# Shaping a minibinder against a bacterial pyridoxamine 5'-phosphate oxidase family protein

We start with a three-helix minibinder that lays its third helix across the target, a bacterial pyridoxamine 5'-phosphate oxidase family protein.

Starting design: HHEEELELIEELLEEFEEFLENGDEGEFDEFLKEVKRRFKEHGLEDDDEFEDFMEFMFQQVFDLVFSQ

Target: MNLREILREGGTGVIATAGKDGVVNTAIYAVPEVVGENLVVFGMTEGRTLDNVKENPNAAYLYISPDNRYSGARLTLRLKKIDDSGPLLEMKKEKLAKIIGEDSAEKLRYLATFEVVEVRPLI

This is the structural model for those sequences.
């Protein structure tokens, strides 16, 4: 299983998270960047998704490929770290600033790095 | 009331999609201020719906820089 071959540009993804109380939240989330064999990075703003993963490191990501709605994967995720600084974050903010401006790019406050502990087929 | 929130979201989504196709970086800052102002006018600026919509918009723009 090669995460980069699975998580192609242009697909649609939904992250599922829960806090300590087990109440599940879902959100449409950008396709993450693969940064290791089993590591993916999401950009995060403030919100329920961030609050949840801070309390409970378990998440799931349902990915639908751009080719058709029955092709994709289900990723079981475990949070490894949340960074609010560093060269990757600054590089992403610089690229984003060219699109949405410097002030708005600051809303990319965090990089959340997850281990992909399991890959299951979408269907 | 729920219907009013859906109409607000639909209007803002259409404006956001126009930005993604045609806007420049200066226009996005002004758009975000307008989003906050409109949520405030509906009494929703401290509501989960505002944070959810903000998260959604930023995830769409993040998609432009993370999958590269």
């Amino acid at each position: 299983m090669n995460l980069r071959e699975i998580l192609r540009e242009g697909g649609t993804g939904v992250i599922a998270t829960a806090g300590k109380d087990g109440v599940v939240n879902t959100a449409i989330y950008a396709v993450p960047e693969v940064v290791g064999e089993n590591l993916v990075v999401f950009g995060m703003t403030e919100g329920r998704t961030l609050d949840n993963v801070k309390e409970n490191p378990n998440a799931a990501y349902l990915y639908i490929s751009p080719d058709n709605r029955y092709s994709g994967a289900r990723l079981t995720l475990r949070l490894k770290k949340i960074d609010d600084s560093g060269p990757l974050l600054e590089m992403k903010k610089e690229k984003l600033a060219k699109i949405i401006g410097e002030d708005s790019a600051e809303k990319l406050r965090y990089l959340a790095t997850f281990e992909v502990v399991e890959v299951r087929p979408l269907i | 009331h729920h219907e009013e929130e859906l109409e607000l979201i639909e209007e803002l989504l259409e404006e956001f999609e126009e930005f993604l196709e045609n806007g420049d970086e200066g226009e996005f800052d002004e758009f975000l201020k307008e989003v906050k102002r409109r949520f405030k006018e509906h009494g929703l600026e401290d509501d989960d719906e505002f944070e959810d919509f903000m998260e959604f918009m930023f995830q769409q723009v993040f998609d432009l820089v993370f999958s590269q």

That helix runs from salt bridges with target Arg48, past target Tyr29 and Gly43, to target Lys92 and Lys95. The other two helices lean on target Ile100. Every structure and outcome here is computed, not measured. Each trial mutates the best design so far, the template, which stays unless a variant beats it.

1. We begin with E25P, F62G and F66Y. Glu25 touches target Ile100, while both phenylalanines rest against target Gly43 and Leu108. Predicted binding is weaker. Pro25 reaches target Lys98 and Ile99, Gly62 makes little contact, and Tyr66 shifts to hydrogen bond with the backbone of target Leu7. Lost aromatic packing is a likely cause.

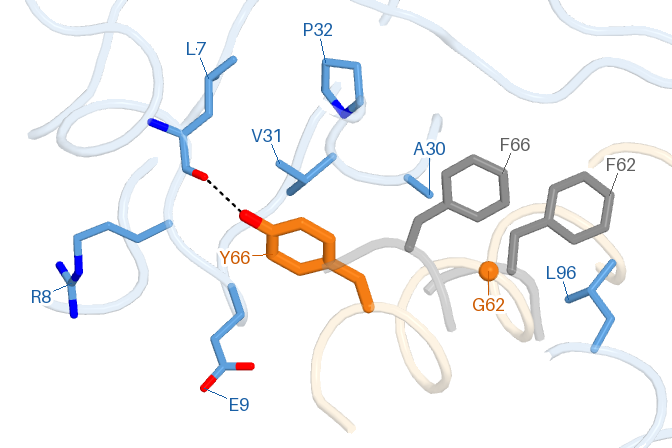
F66Y and F62G near target Leu7, Glu9, Val31 and Leu96, with old side chains gray, new ones orange and target residues blue. Each close-up shows one of several predicted models, with close polar atoms joined by dashes; the discussion ignores those that don't recur across predictions.

2. F28W, F56R and F62Y replace rings lying against target Ile100, Ile28 and Gly43, respectively. The modelled interface deteriorates sharply. The binder can no longer be placed reliably, so no contacts tell us which mutation is responsible.

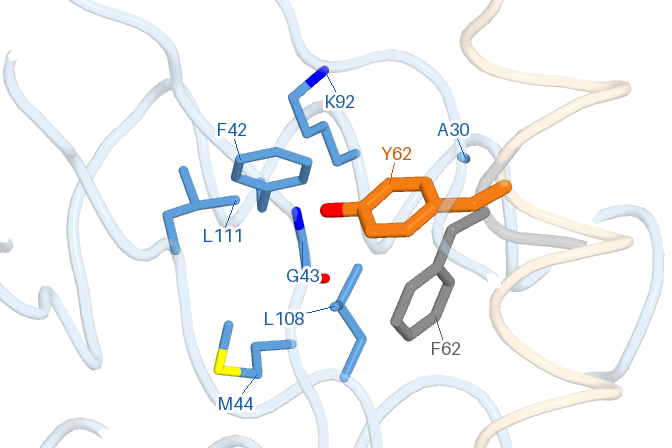
F62Y near target Phe42, Gly43, Met44 and Leu108.

3. Next come D24W, F28E and Q59V. Asp24 grazes target Ile99, Phe28 covers target Ile100, and Gln59 hydrogen bonds to the target backbone at Ala30 and Gly43. This is a far poorer predicted binder, with an uncertain position. Valine cannot make those bonds, and glutamate probably suits the nonpolar patch badly.

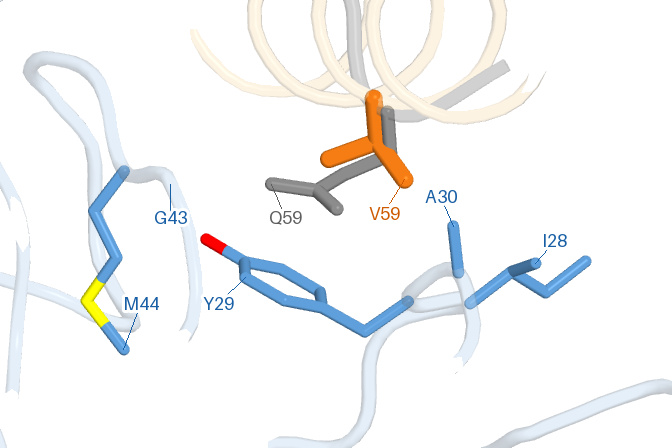
Q59V near target Tyr29, Ala30 and Gly43.

4. F56L alone changes the ring resting on target Ile28. It is predicted to impair binding. Leu56 keeps that contact, and binder Gln68 even gains a hydrogen bond to target Lys95. Perhaps a broad ring covers the isoleucine better.

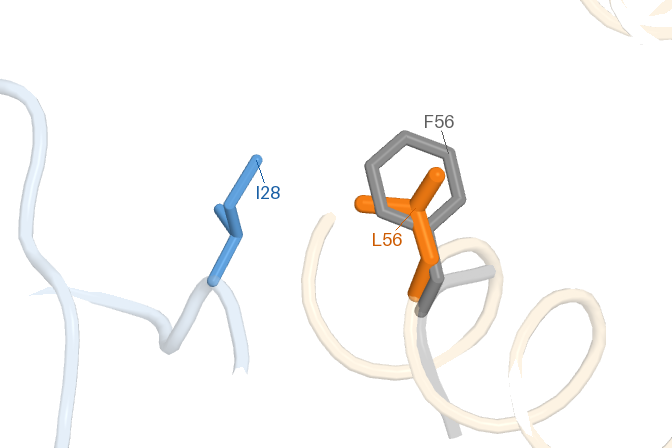
F56L beside target Ile28.

5. Now take E25P by itself, where the glutamate in helix 2 touches target Ile100. The modelled interface improves, and this becomes the template. Pro25 nestles against target Lys98, Ile99 and Ile100. Its nonpolar ring plausibly suits the isoleucines, and proline often fits well at the start of a helix.

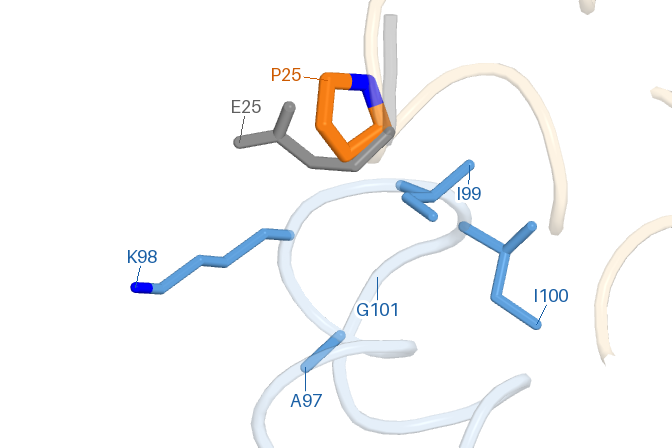
E25P near target Lys98, Ile99 and Ile100.

6. D63N alters an aspartate that touches target Ala30 and hydrogen bonds to the backbone of target Val31. Predicted binding is essentially unchanged. Asparagine keeps both interactions, suggesting the charge is dispensable.

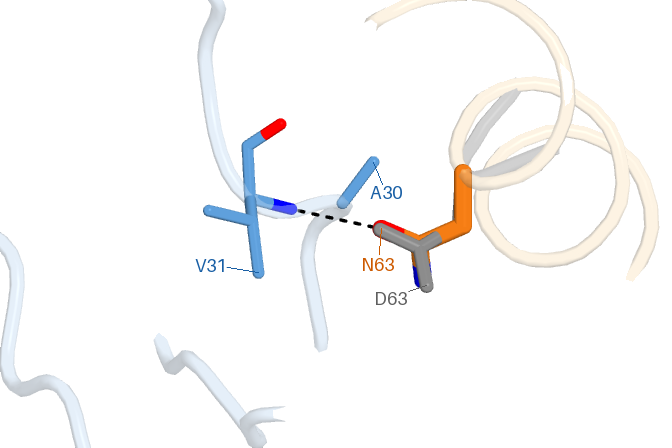
D63N beside target Ala30 and Val31.

7. D63Q tries a longer amide against the same target residues, Ala30 and Val31. The modelled interface holds steady. The contacts persist, so the position apparently tolerates extra length. The template keeps Asp63.

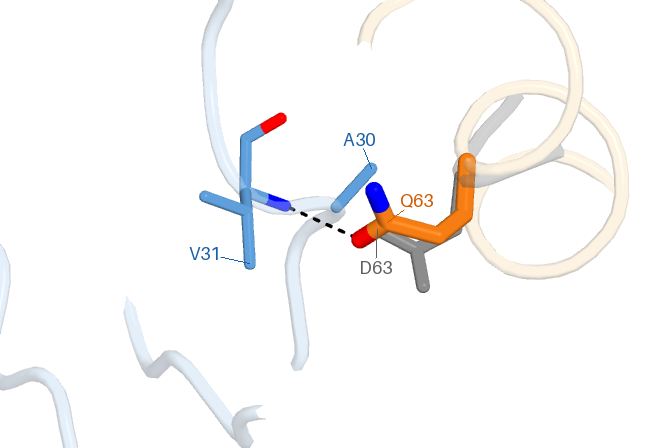
D63Q beside target Ala30 and Val31.

8. Consider E55I, F56V and V61L. Glu55 hydrogen bonds to target Tyr29 and Thr49, Phe56 covers target Ile28, and Val61 meets target Leu96 and Ile100. We expect a much weaker binder, and no dependable arrangement emerges. Isoleucine's inability to bond with those hydroxyl-bearing residues may contribute.

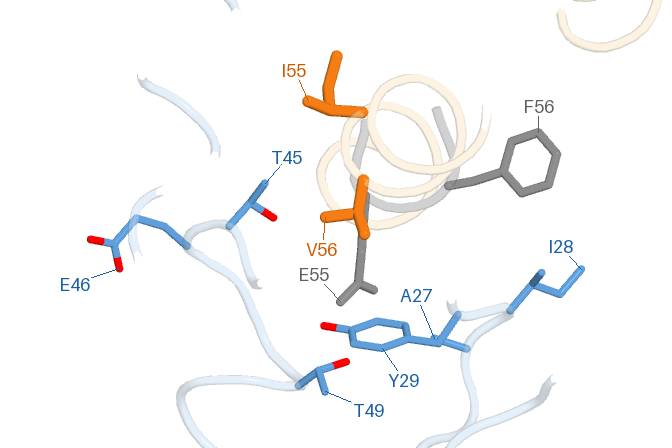
E55I and F56V, overlaid on the template's pose, near target Ile28, Tyr29 and Thr49.

9. F19R, F62I and Q68K come together. Phe19 and Gln68 only skim the target, whereas Phe62 lies against its Gly43, Met44, Thr45, Leu96 and Leu108. The result is a poorer predicted binder. Lys68 gains a salt bridge to target Glu9, but Arg19 makes no lasting contact and Ile62 loses target Met44, Thr45 and Leu96. The lost packing may outweigh the new bridge.

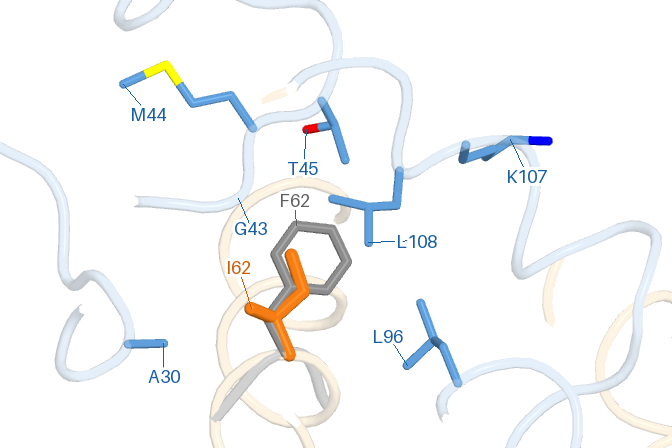
F62I near target Ala30, Gly43, Leu96 and Leu108.

10. Here we have E55D, F58I and V65S. Glu55 bonds to target Tyr29 and Thr49, Phe58 sits among target Thr45, Ile100 and Lys107, and Val65 touches target Lys95 and Leu96. Predicted binding is far weaker, with no trustworthy placement. A shorter acid and a missing ring could both matter.

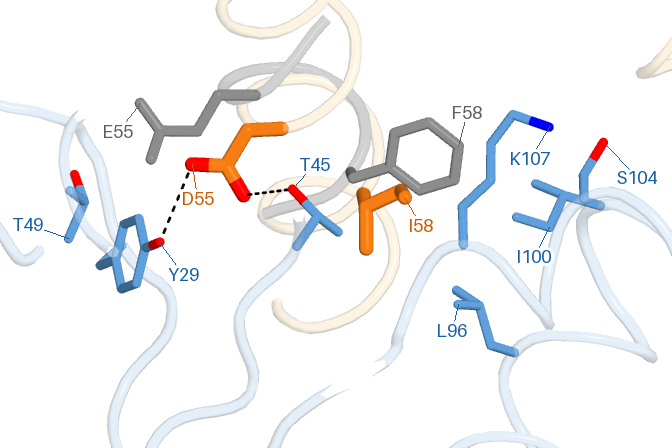
E55D and F58I near target Tyr29, Thr49, Ile100 and Lys107.

11. F56L returns, changing the contact with target Ile28 on the Pro25 template. The modelled interface deteriorates. Leucine again reaches the isoleucine, so the contacts alone do not explain the preference for phenylalanine.

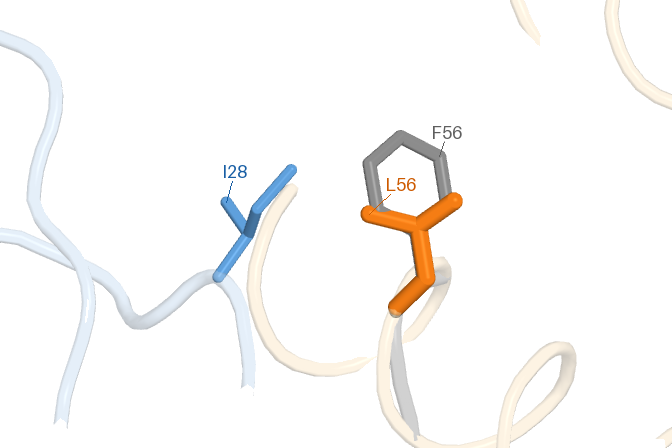
F56L next to target Ile28.

12. Next are D29N, E55D and F58R. Asp29 bonds to target Ser104 near the like-charged target Asp103, Glu55 bonds to target Tyr29 and Thr49, and Phe58 touches target Ile100 and Lys107. Together they are predicted to impair binding severely, leaving the pose unresolved. Any relief of repulsion might be outweighed by placing arginine beside a lysine, or by shortening Glu55.

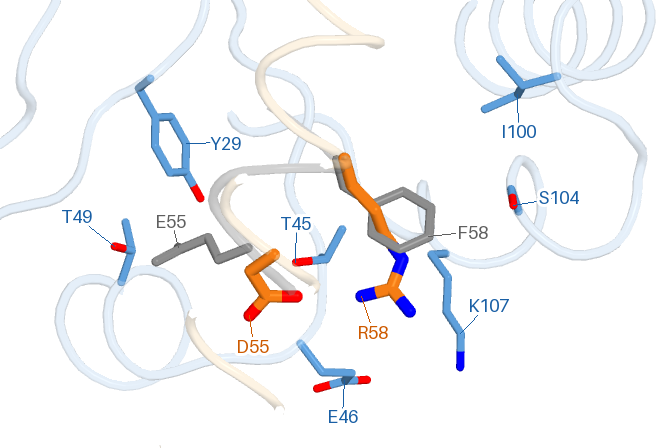
F58R and E55D near target Tyr29, Thr49, Ile100 and Lys107.

13. Now we combine V61A, D63Q and V65A. Val61 touches target Leu96 and Ile100, Asp63 bonds to target Val31, and Val65 meets target Lys92, Lys95 and Leu96. Predicted binding is stronger, and all three mutations enter the template. Gln63 adds a hydrogen bond to the backbone of target Gly11, Ala61 makes only light contact, and Ala65 stays on target Leu96. Since D63Q alone is neutral, the alanines may let the helix settle so glutamine reaches further, but no single mutation earns the credit.

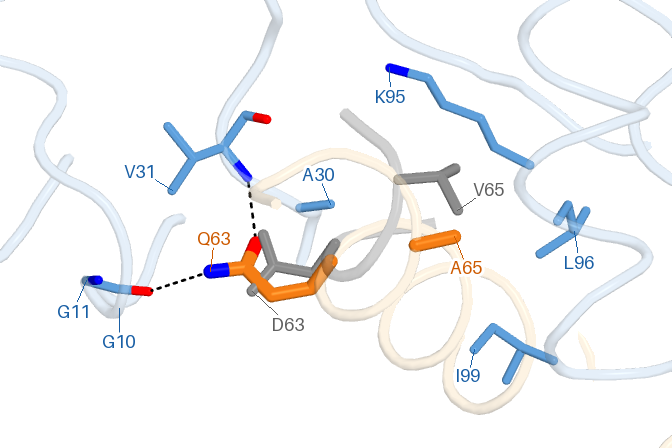
V65A and D63Q near target Gly11, Val31, Lys95 and Leu96.

14. L20Y, E51Y and F56I change two residues at the fringe, near target Ile99 and Arg48 respectively, and the ring on target Ile28. The variant is a much poorer predicted binder, without a reliable pose. Losing Phe56 is a reasonable suspect, though the bulky tyrosines may also interfere.

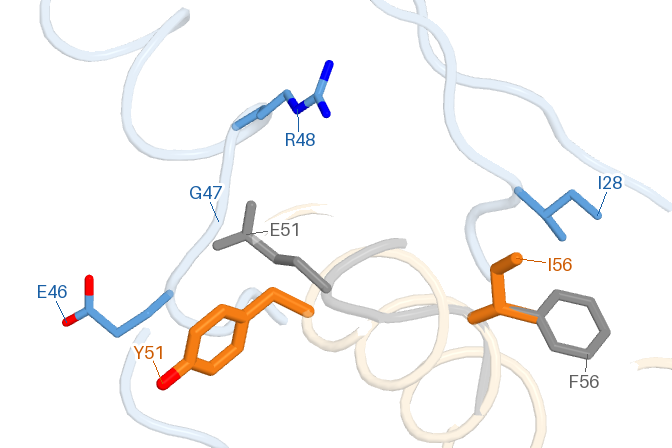
E51Y and F56I near target Ile28, Glu46 and Arg48.

15. D47S changes a loop residue with no persistent target contact. Predicted binding stays about level. Serine also stays clear of the target, which probably explains it, and the template stands.

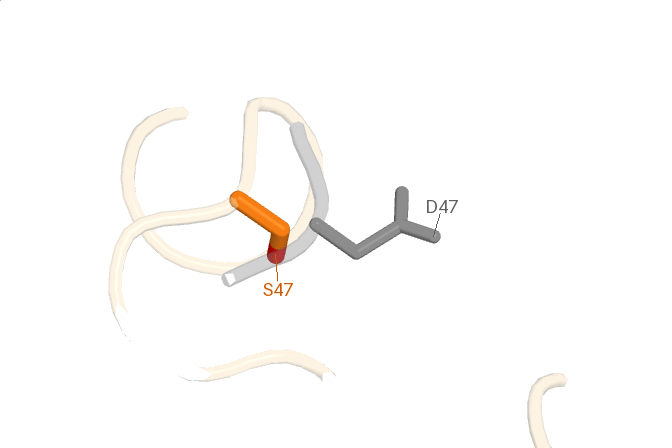
D47S, with no target residue near enough to draw.

16. M54R replaces a helix 3 methionine that has no regular partner on the target. The modelled interface is about as good as before. Arg54 only brushes target Glu46 and Lys107, apparently too lightly to matter, and is not kept.

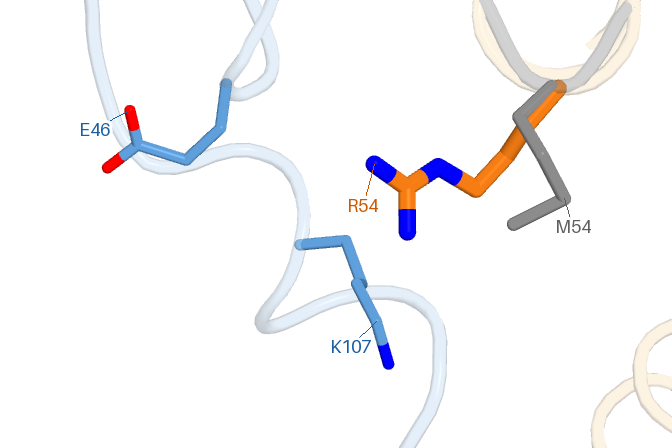
M54R near target Glu46 and Lys107.

17. Take L32F, E55R and F56Y. Leu32 grazes target Ser104, Glu55 bonds to target Tyr29 and Thr49, and Phe56 covers target Ile28. The modelled interface deteriorates greatly. Phe32 remains peripheral and Tyr56 keeps its partner, while Arg55 rests on target Ala27 and Tyr29 without the hydrogen bonds. Their loss may contribute, as may that of binder Gln63's bond to target Gly11.

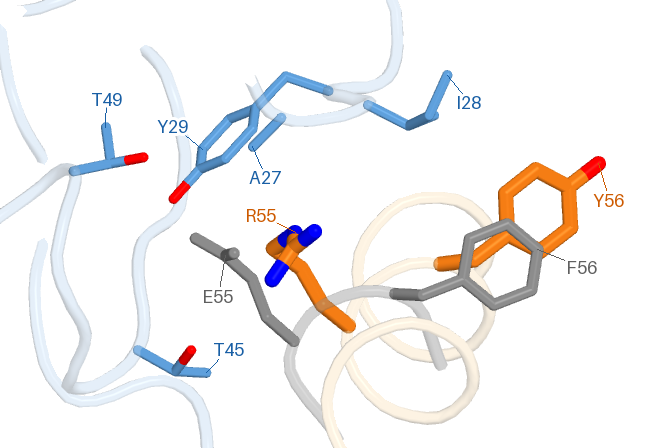
E55R and F56Y near target Ala27, Ile28, Tyr29 and Thr49.

18. D48N, E55K and F62Y alter, respectively, the residues engaging target Arg48, target Tyr29 and Thr49, and target Gly43, Leu96 and Leu108. This is expected to be a far weaker binder. Asn48 loses the salt bridge, Lys55 loses the hydrogen bonds, and Tyr62 leaves target Leu96. Removing acids near the target's arginine plausibly spoils the charge match.

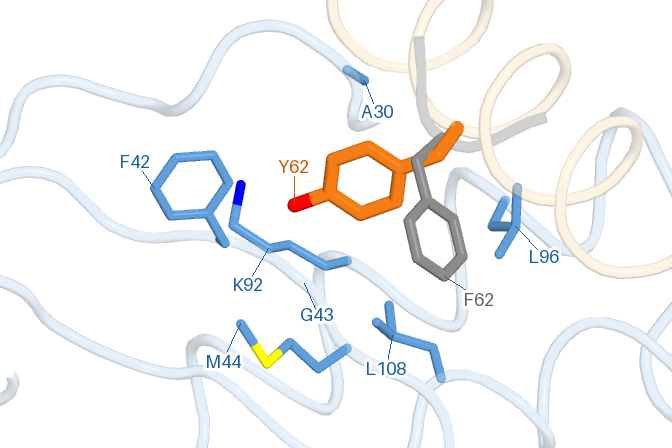
F62Y near target Gly43, Leu96 and Leu108.

19. L20I, F56T and F58Y change a residue skimming target Ile99, the ring on target Ile28, and the ring among target Thr45, Ile100 and Lys107. Predicted binding is much weaker. Ile20 and Thr56 keep the same neighbours, but Tyr58 retains only the lysine, and binder Gln63 loses target Gly11. Poorer packing at both aromatic positions is a likely explanation.

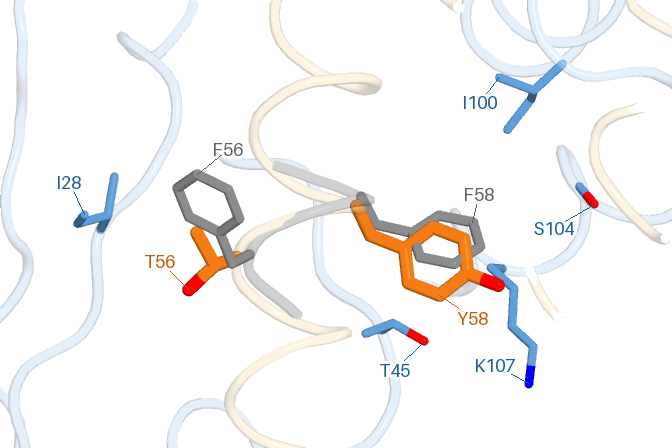
F58Y and F56T near target Ile28, Thr45, Ile100 and Lys107.

The best design is therefore the template from trial 13, carrying E25P, V61A, D63Q and V65A. It is a far better predicted binder than the start, with a confidently modelled interface.

Final design: HHEEELELIEELLEEFEEFLENGDPGEFDEFLKEVKRRFKEHGLEDDDEFEDFMEFMFQQAFQLAFSQ

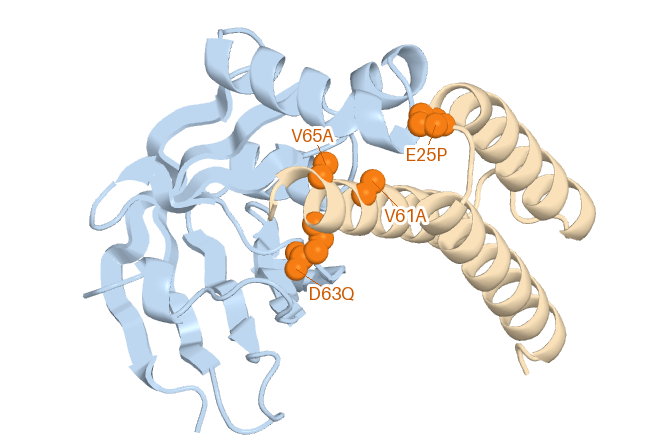
The final complex, with the target pale blue, the binder pale orange and mutated side chains as orange spheres.

So what does this target want? The predictions favor binder phenylalanines at 56, on target Ile28; at 28 and 58, on target Ile100; at 62, against target Gly43 and Leu108; and at 66, by target Lys92. They favor polar partners too: Asp48 for target Arg48, Glu55 for target Tyr29 and Thr49, and Gln59 for the target backbone. Of these, only Phe56 is tested alone, so the others rest on contacts and combined mutations.

The predictions also favor proline at binder position 25, and alanines at 61 and 65 together with glutamine at 63, while positions 47 and 54 appear tolerant. They argue against shrinking the interface rings, swapping them for polar or charged side chains, and shortening Glu55, removing its charge or reversing it.